The target is a DUF5666 domain-containing protein from an Acidobacteriota bacterium: MMKKMFALLSMTLLTAGLSFAGEWTGFVSDAKCAKNAAGHAGCAKKCIEGGQAAVLVDEAGKVYQIANQDKVKALAGEKVKVTGSEADGKITVQSAEKVG

The starting binder is a nanobody: QVQLQESGGGLVQPGGSLRLSCAASGRTDNVLLDSWFRQAPGKEREFVATAFASNDRTFYADSVQGRFTVSRDNAKNTVYLQMNSLKPEDTAVYYCAITSVDDDGNIYQYWGQGTQVTVSS

Folding the sequences together gives this model.
Amino acid sequence: MMKKMFALLSMTLLTAGLSFAGEWTGFVSDAKCAKNAAGHAGCAKKCIEGGQAAVLVDEAGKVYQIANQDKVKALAGEKVKVTGSEADGKITVQSAEKVG
Amino acid sequence: QVQLQESGGGLVQPGGSLRLSCAASGRTDNVLLDSWFRQAPGKEREFVATAFASNDRTFYADSVQGRFTVSRDNAKNTVYLQMNSLKPEDTAVYYCAITSVDDDGNIYQYWGQGTQVTVSS
């Protein structure tokens, strides 16, 4: 509800690894369980809790890496709303919540 | 190494139907999803449809929702795009893509060569 970092974007920023705040809706997934996703939150959850790296897949099929894996492990296999920052296709998660 | 080959494109009249196929060979066990994209002359490539490597989740661009259906035949290692009620605006080169993710979360994307779809009277 607060106005976001829009004032920062209006400045002439030097390109030193720009990071942008954002909000994403998508699925917490990994590749090993994608083939078996018919039962599917349980499989992704098991694989990610076993140490597989999770990614976020949005509803346009775009896939984002997740820098701080601990923020999403409990949400493996779930549809989530994520807030945080993104640089070069990698999200650093501030908050993540299951959506239904 | 993943290799993709699209087929099924062609010329069709408005209101017609086509089914595109994307056959994959050399697949990895890290495939996360299969997607269809399209690019019309003078326009940027745009998303059309996505199927997770599972059978349950698909997504569609608003412009094709209700007209296009993506499906998989796992026995044939093939993804299909059924296109119904085609319009001149659907004219484009259609690309199949596979996105894979390795154990470390690195993302890889593989593209086919494209197949032309032309919708014209």
């Amino acid at each position: 509800m607060m106005k976001k970092m829009f004032a920062l974007l209006s400045m002439t920023l030097l390109t030193a690894g720009l990071s942008f705040a954002g909000e994403w809706t998508g699925f917490v997934s990994d590749a090993k369980c994608a083939k078996n996703a018919a039962g599917h939150a349980g499989c992704a959850k098991k694989c990610i809790e076993g140490g597989q790296a999770a990614v976020l897949v949005d509803e346009a099929g775009k896939v984002y890496q997740i820098a701080n894996q601990d923020k999403v492990k409990a949400l493996a296999g779930e549809k989530v709303k994520v807030t945080g920052s993104e640089a070069d296709g990698k999200i650093t998660v501030q908050s993540a919540e299951k959506v239904g | 190494q993943v290799q993709l080959q699209e087929s099924g494109g062609g010329l069709v009249q408005p209101g017609g139907s086509l089914r595109l196929s994307c056959a994959a060979s050399g697949r990895t066990d890290n495939v996360l999803l299969d997607s269809w994209f399209r690019q019309a002359p003078g326009k940027e490539r745009e998303f059309v449809a996505t199927a997770f490597a599972s059978n349950d989740r698909t997504f569609y661009a608003d412009s094709v929702q209700g007209r296009f259906t993506v499906s998989r035949d796992n026995a044939k290692n093939t993804v299909y795009l059924q296109m119904n009620s085609l319009k001149p605006e659907d004219t484009a080169v259609y690309y199949c893509a596979i996105t894979s993710v390795d154990d470390d979360g690195n993302i890889y994307q593989y593209w086919g060569q494209g197949t032309q779809v032309t919708v014209s009277s």

The site centres on the target's strand residues Phe27, Val55, Val57 and Val63 to Gln65, with neighbouring loops contributing Ala31, Lys32, Ala34, Gln52 and Ala53. All three of the nanobody's binding loops (CDR1 to CDR3) reach this largely nonpolar surface. Numbering is sequential along each chain and follows no antibody scheme. Structures and binding outcomes alike are computed, and only experiments could confirm them. Each step makes substitutions in the working design, the best nanobody so far.

## Step 1: Val31 and Asp56

Threonine in place of Val31 (CDR1) and tyrosine in place of Asp56 (CDR2) give a better predicted binder, which becomes the working design. Position 31 goes from grazing target Ala34 to grazing target Ala31, while position 56 makes no lasting contact before or after. The contacts leave the gain unexplained.

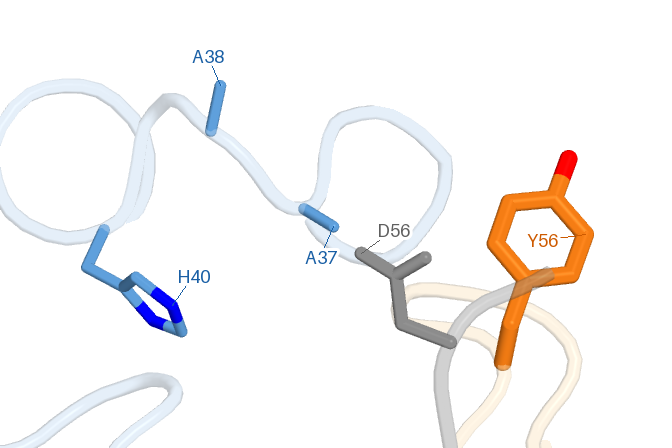
Tyrosine in place of Asp56 near target Ala37, Ala38 and His40, with the old side chain gray, the new one orange and target residues blue. Each close-up shows one of several predicted models, with close polar atoms joined by dashes; the text follows the consensus of the predictions, so the two can differ.

## Step 2: Asp103

With leucine in place of Asp103 (CDR3), the nanobody is neither a better nor a poorer predicted binder. Aspartate only skims target Gly51, Gln52 and Ala53 here, whereas leucine packs against Gln52 and forms a backbone hydrogen bond with Ala53. Closer contact brings no advantage, and aspartate stays.

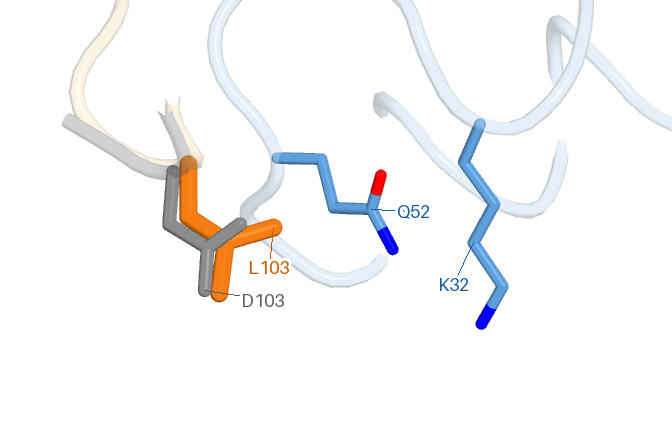
Leucine in place of Asp103, with target Lys32 and Gln52.

## Step 3: Leu33 and Ala53

Tyrosine in place of Leu33 (CDR1) and tryptophan in place of the nanobody's Ala53 (CDR2) make a far poorer predicted binder, which is discarded. Leucine rests on target Val57 and alanine brushes target Ala34, but the variant has no reliable docked position. Either aromatic ring may be too bulky.

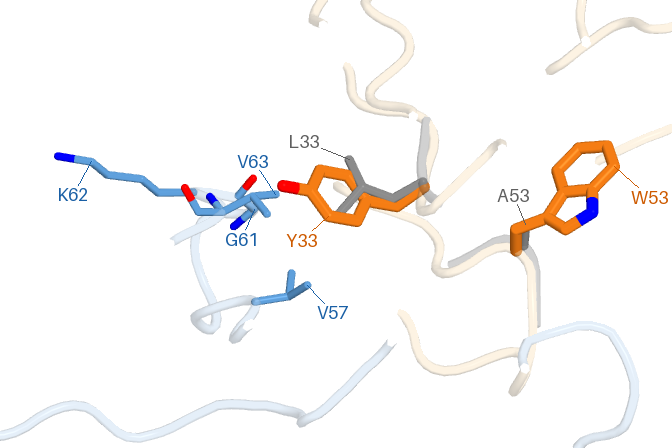
Tyrosine in place of Leu33 and tryptophan in place of Ala53, overlaid on the earlier pose beside target Val57, Gly61, Lys62 and Val63.

## Step 4: Ser54 and Ile107

Glycine in place of Ser54 (CDR2), with proline in place of Ile107 (CDR3), yields a poorer predicted binder and is not kept. Glycine loses serine's hydrogen bonds and packing with target Ala34. Isoleucine spans target Val63, Tyr64 and Gln65, whereas proline reaches only Val63. The pose shifts, and either loss could be responsible.

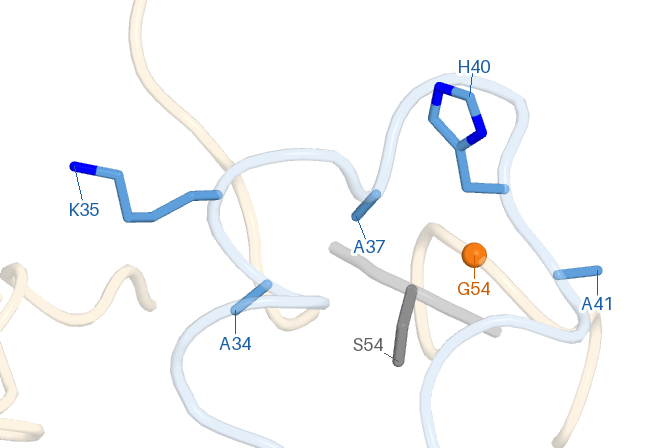
Glycine in place of Ser54, with target Ala34, Lys35, Ala37, His40 and Ala41.

## Step 5: Leu32 and Phe52

The variant with tyrosine in place of Leu32 (CDR1) and tryptophan in place of Phe52 (CDR2) is a much poorer predicted binder. Both original side chains lie against target Val57, and leucine also meets Val63. No dependable pose remains, perhaps because larger rings fit this patch badly, and both originals stay.

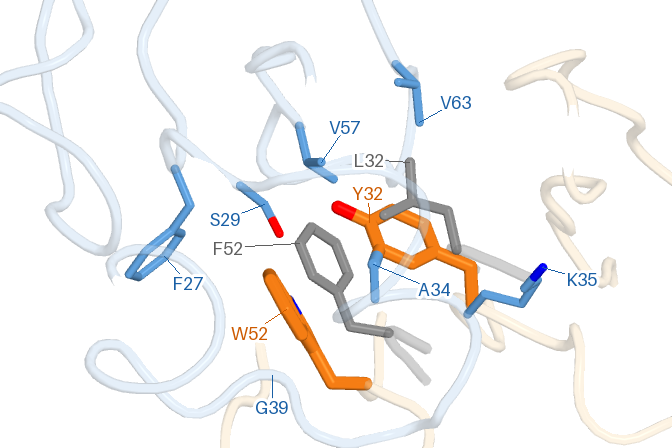
Tyrosine in place of Leu32 and tryptophan in place of Phe52, with target residues including Phe27, Val57 and Val63.

## Step 6: Leu32 and Ser54

Isoleucine in place of Leu32 and lysine in place of Ser54 produce a poorer predicted binder, also set aside. Its placement is uncertain, so neither the packing on target Val57 and Val63 nor the bonds to Ala34 can be traced. Isoleucine branches nearer the backbone than leucine, and lysine is long and charged; either might disturb the fit.

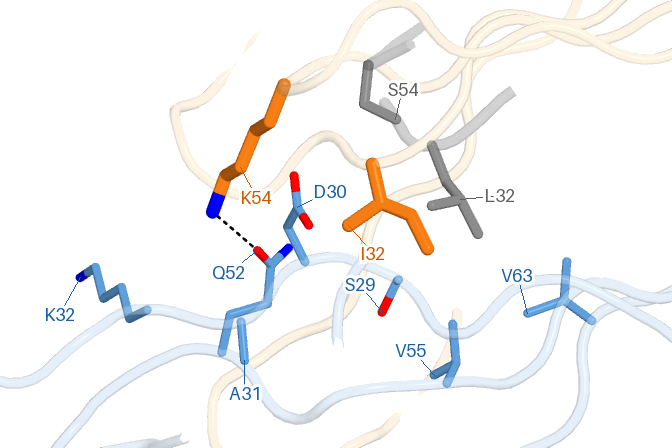
Isoleucine in place of Leu32 and lysine in place of Ser54, with target residues including Ala31, Val55 and Val63.

## Step 7: Tyr56 and Asp104

Tryptophan in place of Tyr56 and serine in place of Asp104 (CDR3) make a better predicted binder, and both are carried forward. Position 56 still lacks a persistent partner, and position 104 still just grazes target Ala53. Nanobody Leu33 gains packing on target Gly61, but the contacts do not reveal which substitution helps.

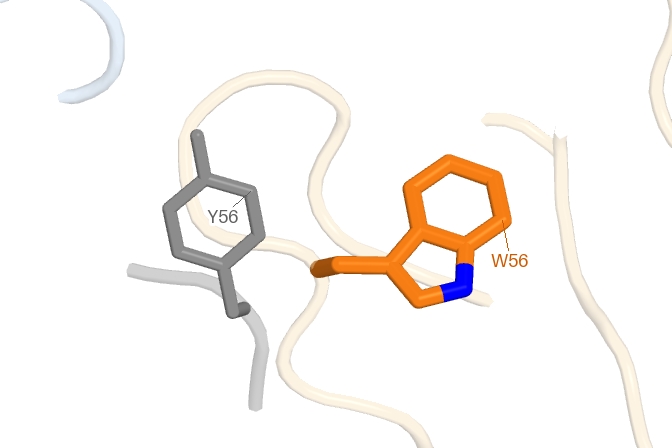
Tryptophan in place of Tyr56, with no target residue close enough to be drawn.

## Step 8: Asp103

Tried on this newer design, leucine in place of Asp103 gives a poorer predicted binder, so aspartate remains. Leucine preserves the backbone bond to target Ala53 and adds packing on Gln52, but the pose moves. Nanobody Asp29 loses its salt bridge to target Lys35, and nanobody Ser54 loosens its hold on target Ala34. A substitution's effect thus seems to depend on the surrounding design.

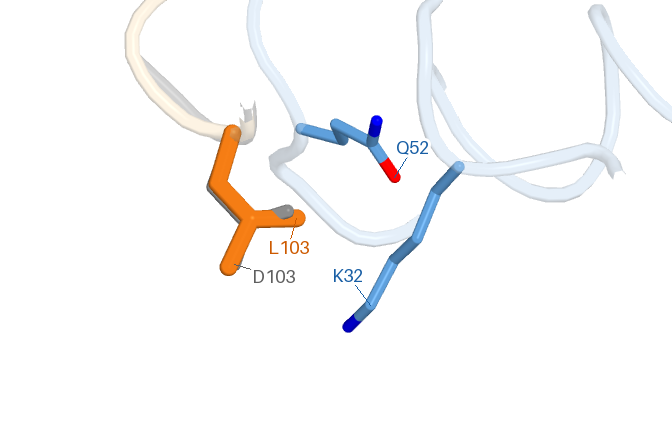
Leucine in place of Asp103, beside target Lys32 and Gln52.

## Step 9: Phe52 and Gly105

Histidine in place of Phe52, together with tyrosine in place of Gly105 (CDR3), leaves a far poorer predicted binder with no trustworthy pose. Phenylalanine covers target Phe27 and Val57, a surface that polar histidine may suit less well. Glycine's backbone bonds to target Gln65, where a ring could intrude. Neither substitution is kept.

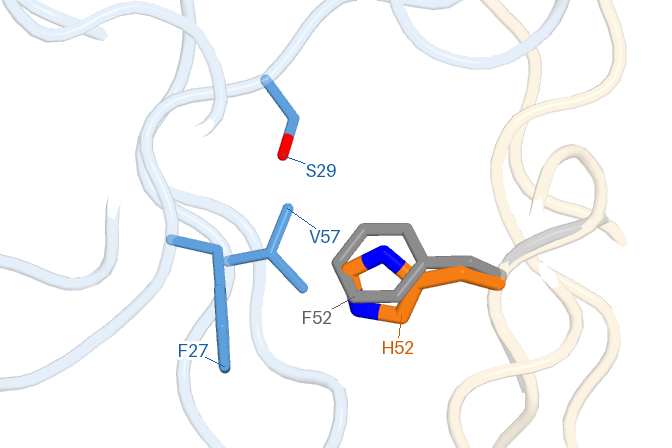
Histidine in place of Phe52, overlaid on the earlier pose with target Phe27, Ser29 and Val57.

## Step 10: Asn30 and Gly105

Combining tyrosine in place of Asn30 (CDR1) with leucine in place of Gly105 gives a much poorer predicted binder, which is dropped. Asparagine has little contact to lose, merely brushing target Ala31, while glycine bonds to target Gln65. Docking is again unresolved, hinting that position 105 lacks room for a side chain.

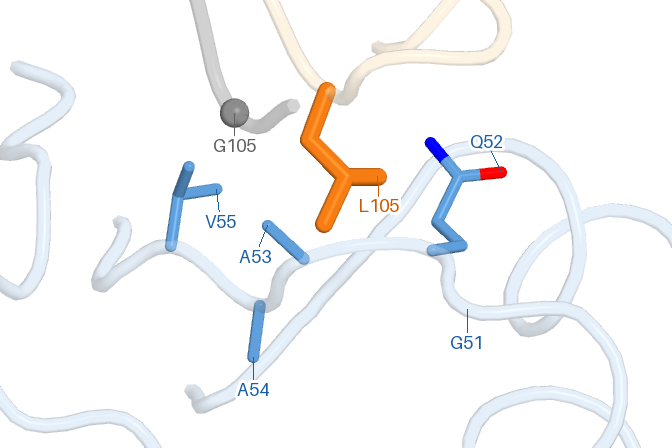
Leucine in place of Gly105, overlaid on the earlier pose with target Gly51 to Val55.

## Step 11: Asn30 and Ser54

With serine in place of Asn30 and aspartate in place of Ser54, the nanobody is a poorer predicted binder and is not retained. Position 30 stays peripheral. Aspartate still touches target Ala34 but loses the hydrogen bond to its backbone and the packing on Lys35. Unlike serine, a charged aspartate cannot donate a side-chain hydrogen bond, which may matter here.

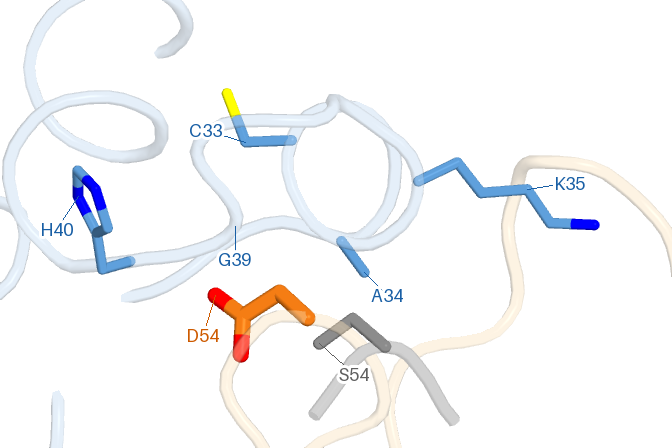
Aspartate in place of Ser54, with target Cys33, Ala34, Lys35, Gly39 and His40.

## Step 12: Leu32 and Leu33

Isoleucine in place of Leu32 and arginine in place of Leu33 result in a far poorer predicted binder. The leucines, which are retained, together cover target Val57, Gly61 and Val63, whereas the variant cannot be placed reliably. Burying arginine's charge there is plausibly costly, though isoleucine may contribute too.

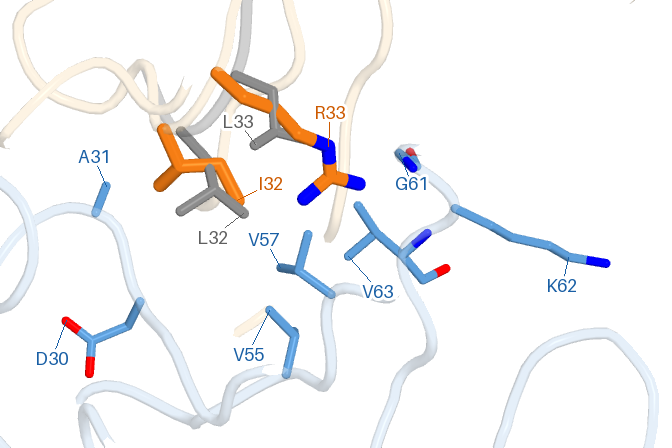
Isoleucine in place of Leu32 and arginine in place of Leu33, overlaid on the earlier pose with target residues including Val57, Gly61 and Val63.

## Step 13: Asp29 and Gly105

Asparagine in place of Asp29 (CDR1), paired with threonine in place of Gly105, makes a much poorer predicted binder and is rejected. Neutral asparagine gives up the salt bridge and backbone bond to target Lys35, and threonine loses the bond to target Gln65. As the pose shifts, nanobody Ser54 and Asp103 also lose bonds to target Ala34 and Ala53, respectively.

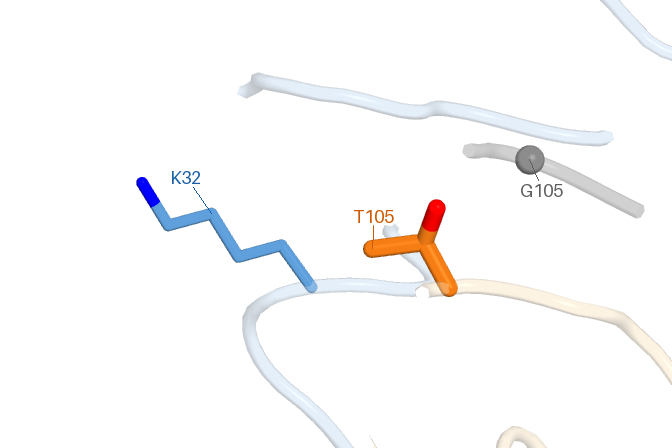
Threonine in place of Gly105 near target Lys32, with the old binder overlaid on the new pose.

## Step 14: Phe52 and Asp103

Tyrosine in place of Phe52 and asparagine in place of Asp103 give a poorer predicted binder, leaving the working design unchanged. Tyrosine keeps contact with target Val57 but not Phe27, and asparagine loses the backbone bond to target Ala53. The salt bridge from nanobody Asp29 disappears too. Even conservative substitutions appear able to loosen this interface.

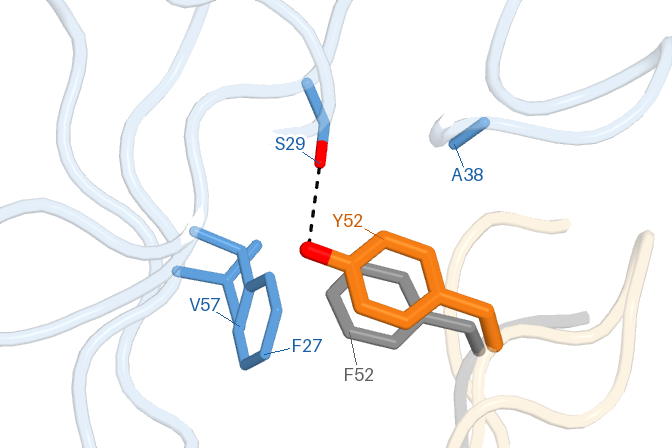
Tyrosine in place of Phe52, with target Phe27, Ser29, Ala38 and Val57.

## Step 15: Asn55

Glycine in place of Asn55 (CDR2) gives a far better predicted binder, the new working design. The position itself only moves from grazing target Ala34 to grazing Ala37. Elsewhere, nanobody Leu32 gains target Ala31, Leu33 gains Val63, and Phe52 trades Phe27 for His40. The gain comes despite losing the Asp29 salt bridge and a hydrogen bond from Ser54 to target Ala34. Glycine's backbone freedom probably lets the loop settle into a better fit.

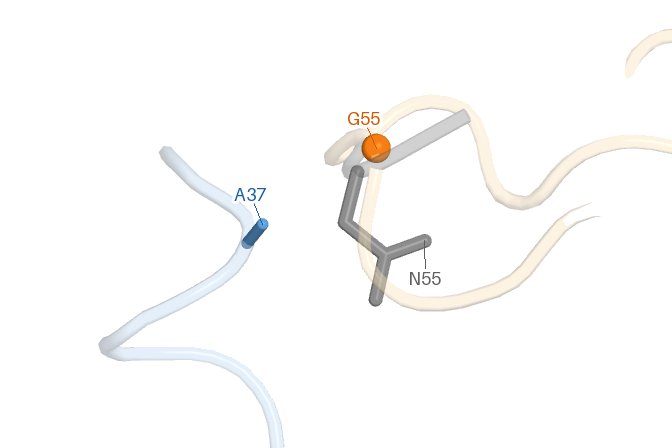
Glycine in place of Asn55, with target Ala37.

## Step 16: Ser54 and Ile107

Leucine in place of Ser54 and valine in place of Ile107 yield a far poorer predicted binder, and neither is kept. Serine now hydrogen-bonds to target His40 and, through its backbone, to Ala37; leucine merely packs against Ala34 and Lys35. The shorter valine retains target Val63 but loses Tyr64 and Gln65. Both changes may contribute.

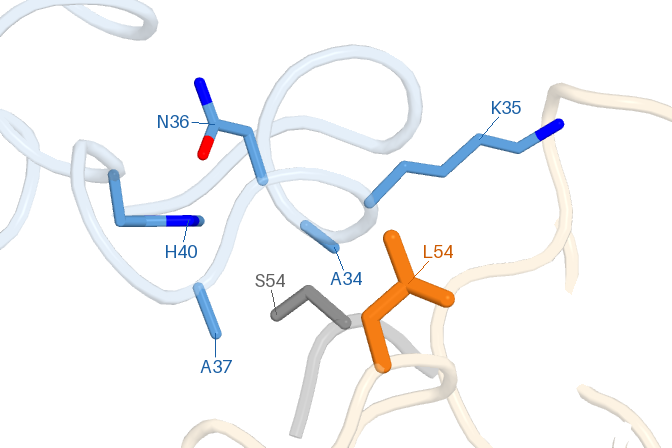
Leucine in place of Ser54, with target Ala34 to Ala37 and His40.

## The final design

The best design, from step 15, carries Thr31, Gly55, Trp56 and Ser104 and is a far better predicted binder than the start: QVQLQESGGGLVQPGGSLRLSCAASGRTDNTLLDSWFRQAPGKEREFVATAFASGWRTFYADSVQGRFTVSRDNAKNTVYLQMNSLKPEDTAVYYCAITSVDDSGNIYQYWGQGTQVTVSS

Its interface is modelled with confidence, and Trp56, earlier without a partner, now lies against target Phe27, His40, Ala41 and Gly77.

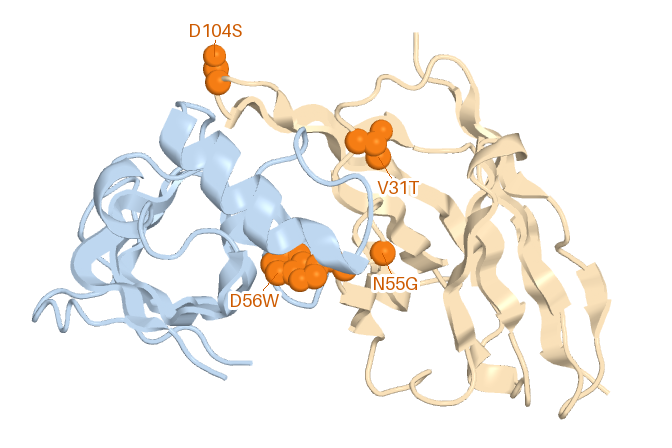
The final complex, with the target pale blue, the binder pale orange and side chains differing from the start as orange spheres.

## What the target wants

The predictions favor nonpolar side chains of matched size over target Val57 and Val63: leucine at nanobody positions 32 and 33, phenylalanine at 52, and isoleucine at 107, long enough to reach target Tyr64 and Gln65. In CDR2 they favor a small, hydrogen-bonding serine at 54, a flexible glycine at 55 and a large aromatic at 56, near target His40. In CDR3 they favor Asp103, which forms a salt bridge with target Lys32 in the final model, and Gly105, whose backbone bonds to target Gln65.

They disfavor bulkier or more polar residues on the nonpolar patch, replacement of Ser54, and side chains at 105. These warnings rest on paired substitutions, so individual blame is uncertain; Gly55 is the only improvement isolated by a single change.